# A nanobody against a helical face of a NifU family protein

A single tyrosine sat on a helix of our target, a bacterial NifU family protein, among leucine, isoleucine and proline side chains. It offered a binder both a ring to lean against and a hydroxyl to hydrogen-bond with.

Our target had this sequence: MDTIEKIKTIINLIKPYIIADGGDLQFVDYLDGIVYIRMLGTCAGCPMRRITFNNTIKANIMDQVDEVKDVVLLTD

We began with this 126-residue nanobody: QVQLQESGGGLVQAGGSLRLSCAASGGDSHFDYMAWFRQAPGKAREFAAGINYDGSYIDYEDSVKGRFTISRDNAKNTMYLQMNSLKPEDTAVYYCAADWVEDYYYYGGYRLTVYWGKGTQVTVSS

Computed backbone of the complex, before any changes:
Amino acid sequence: MDTIEKIKTIINLIKPYIIADGGDLQFVDYLDGIVYIRMLGTCAGCPMRRITFNNTIKANIMDQVDEVKDVVLLTD
Amino acid sequence: QVQLQESGGGLVQAGGSLRLSCAASGGDSHFDYMAWFRQAPGKAREFAAGINYDGSYIDYEDSVKGRFTISRDNAKNTMYLQMNSLKPEDTAVYYCAADWVEDYYYYGGYRLTVYWGKGTQVTVSS
């Protein structure tokens, strides 16, 4: 599987847990080892929810996709 | 050790139907979420459908909505995919995925553990 395929797979497997907490995720891009993801939903601007989502998303992508250098959460 | 076994693939004419099964066994096989992914020749593996433990959350990829129905029988640790109105573009290897999460002990994040089946071929001829 290529890198983007791996990233999208993980996003789809983690999304149900994020949706249960009132959020949603959108894959945006992968450039120069950096994954860009947009968080959507009721609490997209909530600092504590954003921290929880970022920790969950980043940890699972970087644990499972070795070539990923970082994951950036985009808001708005 | 957890094992996932897919079955029910095969060759079918366009407009036909197939029912895929994925049976989970071994280890802690109480999965919070189970899903079907598919990989067409020369293409990326893509999400098709997913279902949580009690069926309160079900998701479908847009191209299969209305044609595919996901379900699960927790007493048998088995997930099903009823595929109706099949099209040649549904031709793919269909993979079962199952996962469970642990709460992060900090701020309520989740750590995901995922298991995969070996896949079952579905071929839809025109």
């Amino acid at each position: 599987m290529d890198t983007i395929e791996k990233i999208k797979t993980i996003i789809n497997l983690i999304k149900p847990y994020i949706i249960a907490d009132g959020g949603d995720l959108q894959f945006v891009d992968y450039l120069d080892g950096i994954v860009y993801i947009r968080m959507l939903g009721t609490c997209a601007g909530c600092p504590m929810r954003r921290i929880t989502f970022n920790n969950t998303i980043k940890a699972n992508i970087m644990d499972q996709v070795d070539e990923v250098k970082d994951v950036v959460l985009l808001t708005d | 050790q957890v094992q996932l076994q897919e079955s029910g693939g095969g060759l079918v004419q366009a407009g036909g139907s197939l029912r895929l099964s994925c049976a989970a066994s071994g280890g802690d096989s109480h999965f919070d979420y189970m899903a079907w992914f598919r990989q067409a020749p020369g293409k990326a593996r893509e999400f098709a459908a997913g279902i949580n433990y009690d069926g309160s959350y079900i998701d479908y990829e847009d191209s299969v909505k209305g044609r595919f129905t996901i379900s699960r029988d927790n007493a048998k640790n088995t997930m099903y995919l009823q595929m109706n109105s099949l099209k040649p573009e549904d031709t793919a290897v269909y993979y079962c995925a199952a996962d469970w999460v642990e709460d992060y002990y900090y701020y309520g994040g989740y750590r995901l553990t995922v298991y995969w089946g070996k896949g079952t071929q579905v071929t839809v001829s025109s």

All structures and binding effects here were computed rather than measured, and the predictions may be mistaken. Residues are numbered sequentially along each chain, not by an antibody scheme.

That tyrosine was the target's Tyr17. In the starting model, the nanobody's CDR1 and CDR3 loops gathered around it, CDR2 reached the target's Pro16 and Ile19, and the framework lay along the same helix from Glu5 to Leu13. Each step made one or more edits to the parent, the best design up to that point. A variant replaced the parent only if its predicted binding was stronger.

## Around the target's Tyr17

We first made p.Asp32Glu in CDR1, and predicted binding was weaker. The binder's Asp32 had rested against the target's Tyr17, whereas the glutamate variant could not be placed reliably on the target. The charge was unchanged, so perhaps the extra methylene fitted poorly beside the ring.

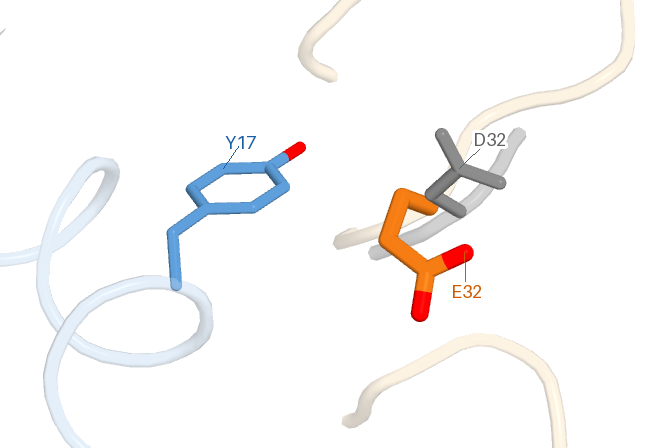
The p.Asp32Glu edit beside the target's Tyr17, with the old side chain gray, the new one orange and target residues blue, as in all the close-ups. Throughout, dashed lines are the polar contacts of just the one model drawn; a bond that most other predictions lack is treated as absent in the text.

The second step paired p.Val101Thr with p.Gly109Gln in CDR3 and also weakened predicted binding. The binder's Val101 had touched the target's Tyr17, and Gly109 had grazed the target's Thr52 and Thr56. The variant's position was uncertain. A hydroxyl replacing a methyl beside the ring, or a side chain where glycine had none, could each have been responsible.

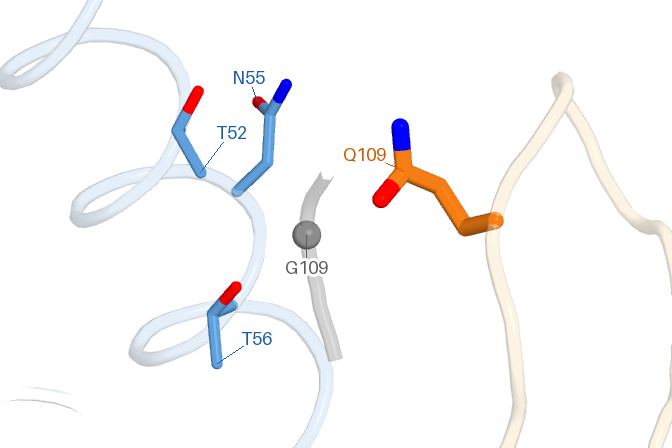
The p.Gly109Gln edit near the target's Thr52, Asn55 and Thr56, with the variant laid onto the parent's pose.

With p.Trp100Lys and p.Tyr110Phe, both in CDR3, predicted binding became stronger, and we had a new parent. The binder's Trp100 had only brushed the target's Tyr17, and the lysine made no lasting contact. Phe110 stayed against the target's Tyr17 and Thr56, keeping the backbone hydrogen bond to Asn60 but not the one to Thr56. The hydroxyl at 110 was evidently dispensable, although we could not tell which edit brought the gain.

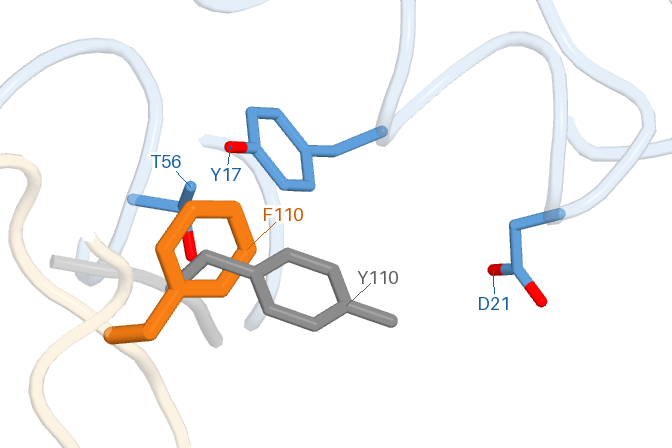
The p.Tyr110Phe edit among the target's Tyr17, Asp21 and Thr56.

## CDR1 and CDR3 over the target's Leu13

Next came p.Arg111Ser with p.Leu112Lys, and predicted binding was far weaker. In the parent, Arg111 formed a salt bridge with the target's Asp63. Leu112 lay against the target's Leu13, Ile14 and Tyr17, with a backbone hydrogen bond to Asn60. No dependable complex emerged for the variant. Burying a lysine's charge in that greasy patch was a plausible cost, but the serine may have contributed.

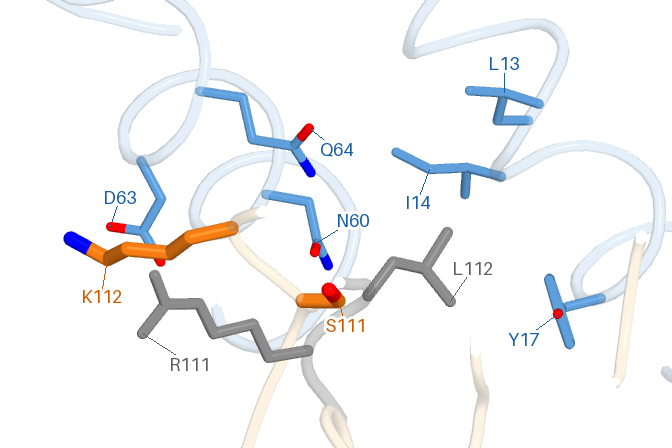
The p.Leu112Lys and p.Arg111Ser edits near the target's Leu13, Ile14, Tyr17, Asn60 and Asp63, with the variant laid onto the parent's pose.

Step five combined p.Asp32Tyr, p.Tyr33His and p.Arg111His, giving much weaker predicted binding. The binder's Tyr33 had spanned the target's Leu13, Pro16 and Tyr17, and histidine offered a smaller, more polar ring. Position 32 also grew bulkier beside the target's Tyr17, and the arginine that paired with Asp63 was gone. With no reliable model of the complex, we could not apportion the loss.

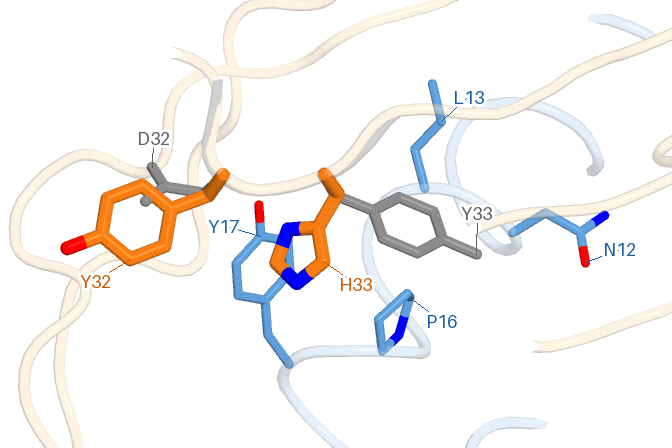
The p.Tyr33His and p.Asp32Tyr edits near the target's Leu13, Pro16 and Tyr17, with the variant laid onto the parent's pose.

When p.Tyr33His was paired instead with p.Val114Ala, predicted binding was again far weaker. The binder's Tyr33 and Val114 had both touched the target's Leu13, and both edits took nonpolar surface away. That may have left the leucine poorly covered, though the variant's placement was too uncertain to show it.

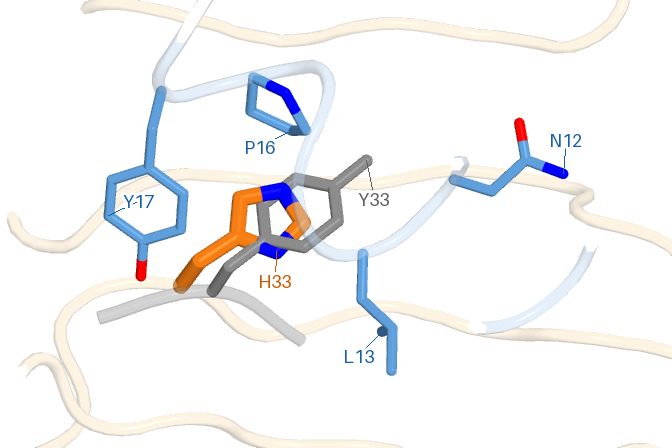
The p.Tyr33His edit beside the target's Asn12, Leu13, Pro16 and Tyr17.

Step seven made p.Leu112Tyr alone, and predicted binding weakened sharply. The leucine had nestled among the target's Leu13, Ile14 and Tyr17, but the tyrosine variant found no convincing fit. We inferred that this spot suited a compact, branched hydrocarbon better than a long, flat ring with a polar tip.

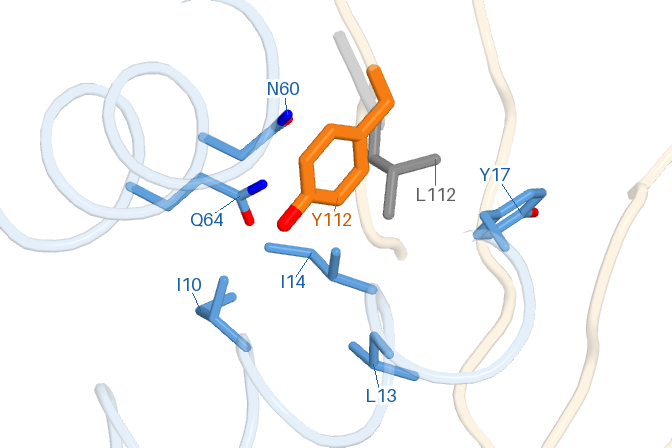
The p.Leu112Tyr edit near the target's Leu13, Ile14, Tyr17 and Asn60, with the variant laid onto the parent's pose.

The CDR3 pair p.Asp99Phe and p.Gly109Val left predicted binding much weaker. The binder's Asp99 had touched the target's Tyr17 and hydrogen-bonded to it, a bond that a phenylalanine side chain cannot make. Valine added a branch where Gly109 had skimmed the target's Asn55 and Thr56. The complex was poorly defined, and either change could have accounted for that.

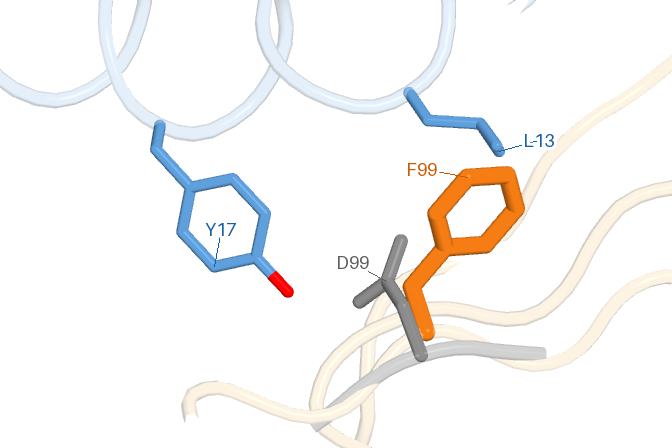
The p.Asp99Phe edit near the target's Leu13 and Tyr17, with the variant laid onto the parent's pose.

In step nine, p.Tyr33Met by itself gave weaker predicted binding. The tyrosine had covered the target's Leu13, Pro16 and Tyr17, while the methionine variant had no trustworthy placement. Aromatic rings often lie well against proline, and a flexible chain, even a nonpolar one, was probably a poor substitute.

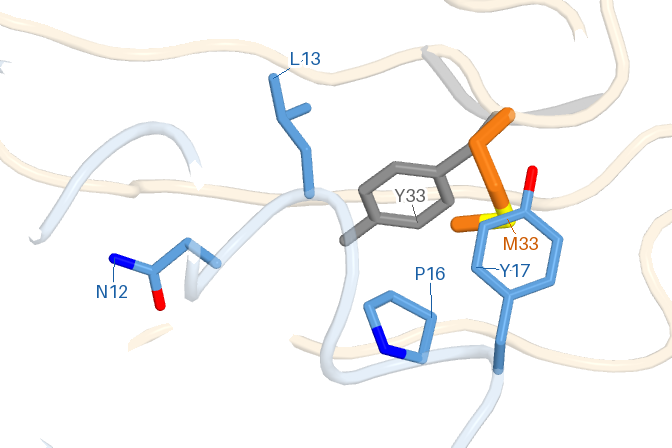
The p.Tyr33Met edit beside the target's Asn12, Leu13, Pro16 and Tyr17.

We then tried p.Tyr33Leu with p.Arg111Tyr, for which predicted binding was far weaker. The binder gave up both its ring over the target's Pro16 and its charged partner for Asp63, and the modelling could not settle on a complex. This agreed with a preference for tyrosine at 33, though the second edit clouded the comparison.

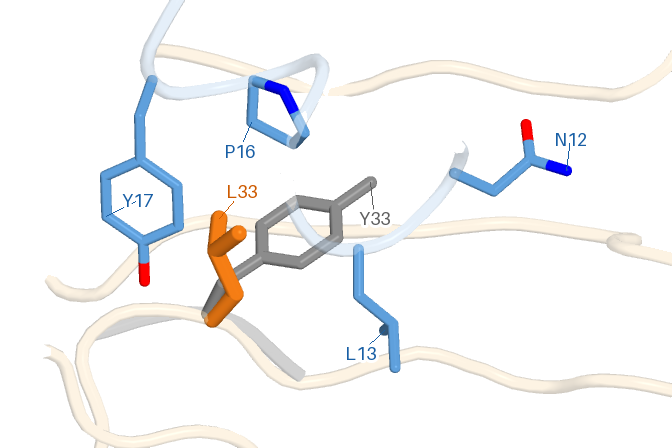
The p.Tyr33Leu edit near the target's Leu13, Pro16 and Tyr17, with the variant laid onto the parent's pose.

## The middle of CDR3 and the rim of the site

Step eleven brought together p.Glu102Asp, p.Asp103Arg and p.Tyr107Arg. Predicted binding was stronger, and all three were carried forward. Position 102 made no persistent target contact before or after, while position 103 went from none to a light touch on the target's Tyr17. Tyr107 had grazed the target's Ile51 and Asn55, and Arg107 now made a backbone hydrogen bond to Asn55. That bond may have helped, as may a more positive loop near an acidic target, but no edit was tested alone.

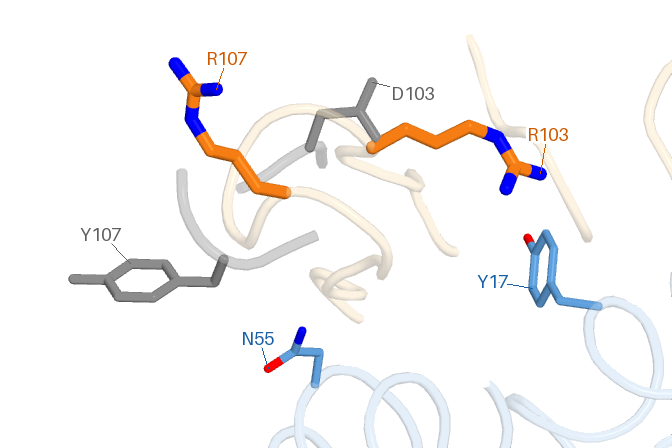
The p.Tyr107Arg and p.Asp103Arg edits with the target's Tyr17 and Asn55.

For p.Tyr57Ile, p.Arg103Met and p.Gly108Tyr together, predicted binding came out much weaker. In CDR2, Tyr57 had lain against the target's Pro16 and Ile19, whereas isoleucine touched Ala20 instead. Met103 lost the arginine's light touch on the target's Tyr17. Tyr108 reached the target's Met48, where glycine had brushed Ile51 and Asn55. The new contacts apparently did not make up for what was lost.

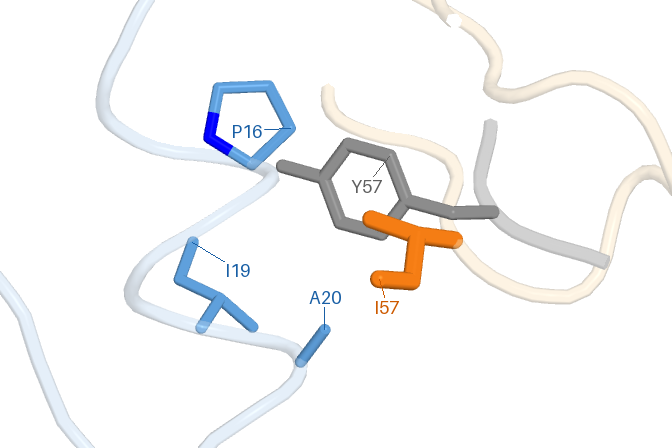
The p.Tyr57Ile edit beside the target's Pro16, Ile19 and Ala20.

The single edit p.Val114Trp made predicted binding far weaker. Like valine, tryptophan touched the target's Leu13, and it also reached Gln64. Elsewhere, however, the binder's Tyr33 lost its contact with Leu13. The large indole may have shifted the binder on the helix, trading a central contact for a peripheral one.

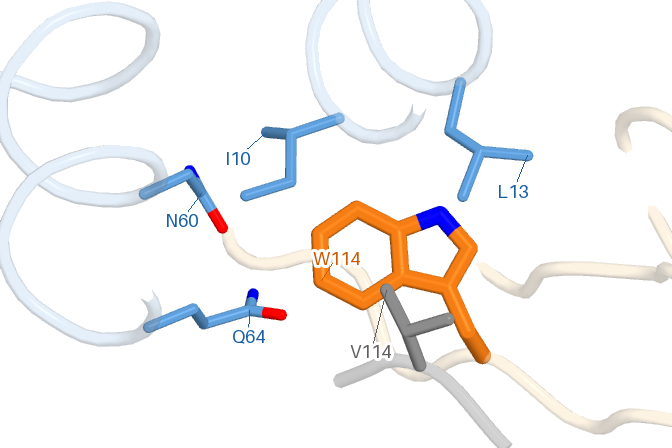
The p.Val114Trp edit among the target's Ile10, Leu13, Asn60 and Gln64.

Step fourteen introduced p.Lys100Trp, p.Arg107Leu and p.Phe110Asp, and predicted binding weakened greatly. The binder's Lys100 had made no regular contact, Arg107 had a backbone hydrogen bond to the target's Asn55, and Phe110 had lain against Tyr17 and Thr56. The variant could not be positioned with confidence. Tyrosine and phenylalanine had both been accommodated at 110, so we suspected the small, charged aspartate most, without being able to isolate it.

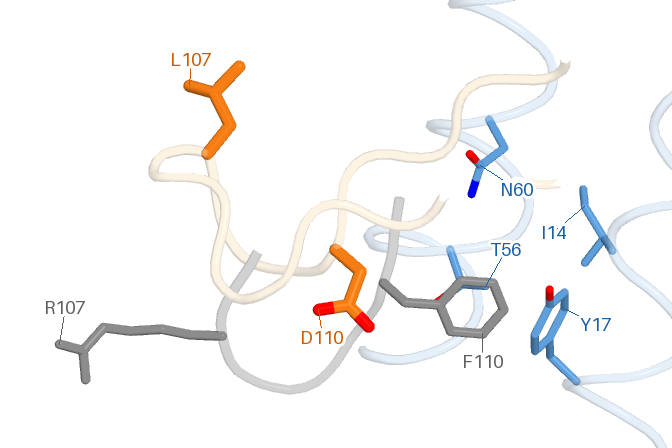
The p.Phe110Asp and p.Arg107Leu edits near the target's Ile14, Tyr17, Thr56 and Asn60, with the variant laid onto the parent's pose.

Making p.Tyr105Gly and p.Tyr106Gly strengthened predicted binding, and this variant became the parent. Neither CDR3 position held a stable target contact before or after, so the contacts did not explain the gain. Glycine may have let the loop bend more comfortably, but that was conjecture.

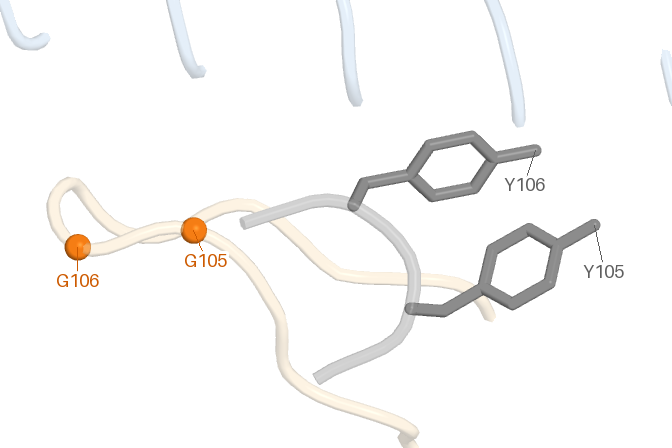
The p.Tyr105Gly and p.Tyr106Gly edits, with the old binder laid onto the new pose and no target residue close enough to be drawn.

## The patches at the target's Asn60 and Pro16

In step sixteen, p.Arg111Met on its own gave stronger predicted binding and was kept. Arginine had touched the target's Asp63 and formed a salt bridge with it. Methionine gave up the bridge but lay along the target's Ala59, Asn60 and Asp63. Meanwhile, the binder's Arg45 gained a contact with the target's Glu5, and Phe110 gained a backbone-to-backbone hydrogen bond with Asn55.

Exposed salt bridges often contribute little, because water competes for both charges, and a snug, flexible side chain was probably worth more here. Serine, histidine and tyrosine at 111 had always come with other edits, so their own effects remained unknown.

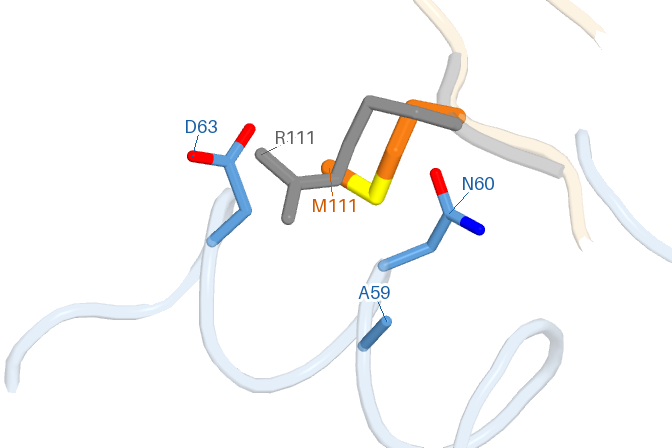
The p.Arg111Met edit beside the target's Ala59, Asn60 and Asp63.

Next door, p.Leu112Gly resulted in much weaker predicted binding. It removed the side chain that had met the target's Leu13, Ile14 and Tyr17, and left no well-defined complex. Glycine probably emptied that space and may have loosened the backbone bonded to the target's Asn60. Together with the tyrosine result, this suggested a need for a nonpolar side chain of about leucine's size.

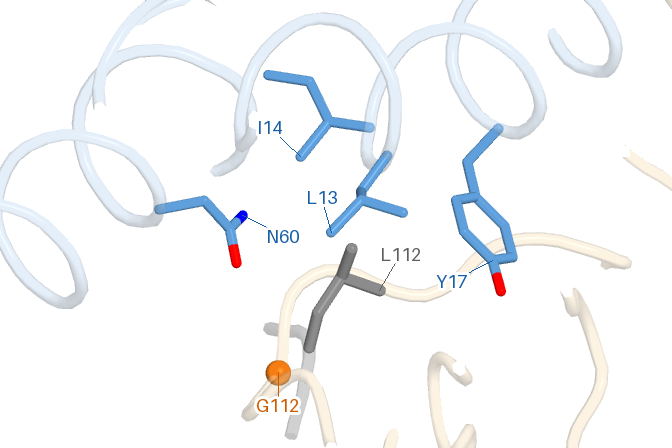
The p.Leu112Gly edit near the target's Leu13, Ile14, Tyr17 and Asn60, with the variant laid onto the parent's pose.

Step eighteen combined p.Tyr33Asp, p.Tyr57Trp and p.Asp99Asn, and predicted binding was far weaker. A charge replaced the ring that had covered the target's Leu13, Pro16 and Tyr17, and a larger ring replaced the one against Pro16 and Ile19. The binder's hydrogen-bond partner for Tyr17 also lost its charge. The variant's placement was unreliable. Given the methionine result, position 33 was a likely contributor, but the three effects could not be separated.

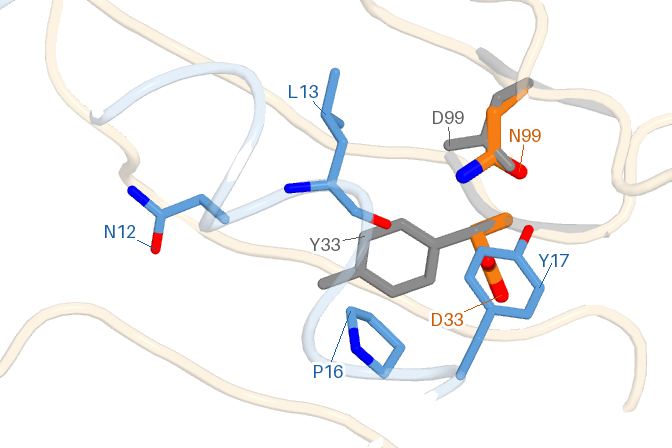
The p.Tyr33Asp and p.Asp99Asn edits near the target's Leu13, Pro16 and Tyr17, with the variant laid onto the parent's pose.

## The interface as a whole

The best design came from step sixteen, and its sequence was: QVQLQESGGGLVQAGGSLRLSCAASGGDSHFDYMAWFRQAPGKAREFAAGINYDGSYIDYEDSVKGRFTISRDNAKNTMYLQMNSLKPEDTAVYYCAADKVDRYGGRGGFMLTVYWGKGTQVTVSS

It carried p.Trp100Lys, p.Glu102Asp, p.Asp103Arg, p.Tyr105Gly, p.Tyr106Gly, p.Tyr107Arg, p.Tyr110Phe and p.Arg111Met, all in CDR3. Its predicted binding was far stronger than that of the starting nanobody, and its interface was modelled with confidence.

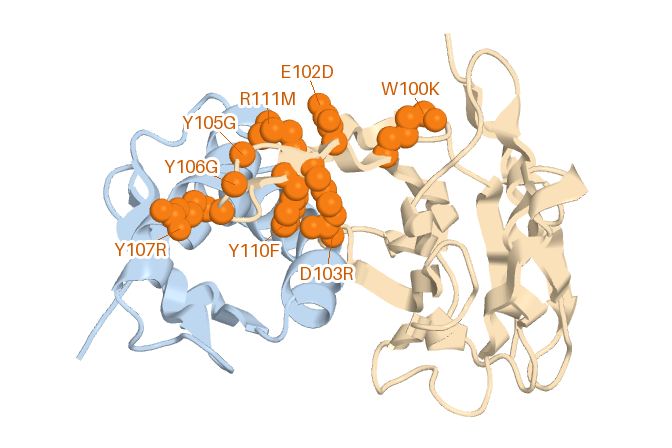
The whole final complex, with the target pale blue, the binder pale orange and the side chains that differ from the start as orange spheres.

So what did this target want? The predictions favored a close, largely nonpolar cover over its Leu13, Ile14, Pro16 and Tyr17. On the binder, that meant tyrosine at 33, leucine at 112 and a modest side chain such as valine at 114, each supported by single edits, as was the short aspartate at 32. Combined edits pointed less firmly to an aromatic ring at 110, tyrosine at 57, valine at 101 and aspartate at 99 to hydrogen-bond with the target's Tyr17. The framework's Phe37, Ala44, Arg45, Phe47 and Trp116 also met the target but were never varied.

Along the target's Asn55 to Asp63, the predictions favored backbone hydrogen bonds from CDR3 and methionine at 111 over a salt-bridging arginine. The middle of that loop had room for change, taking arginines at 103 and 107 and glycines at 105 and 106. The things to avoid were losing the tyrosine at 33, emptying or overfilling 112, crowding 114 and, more tentatively, adding side chains at 108 or 109 or putting new charges into the nonpolar center.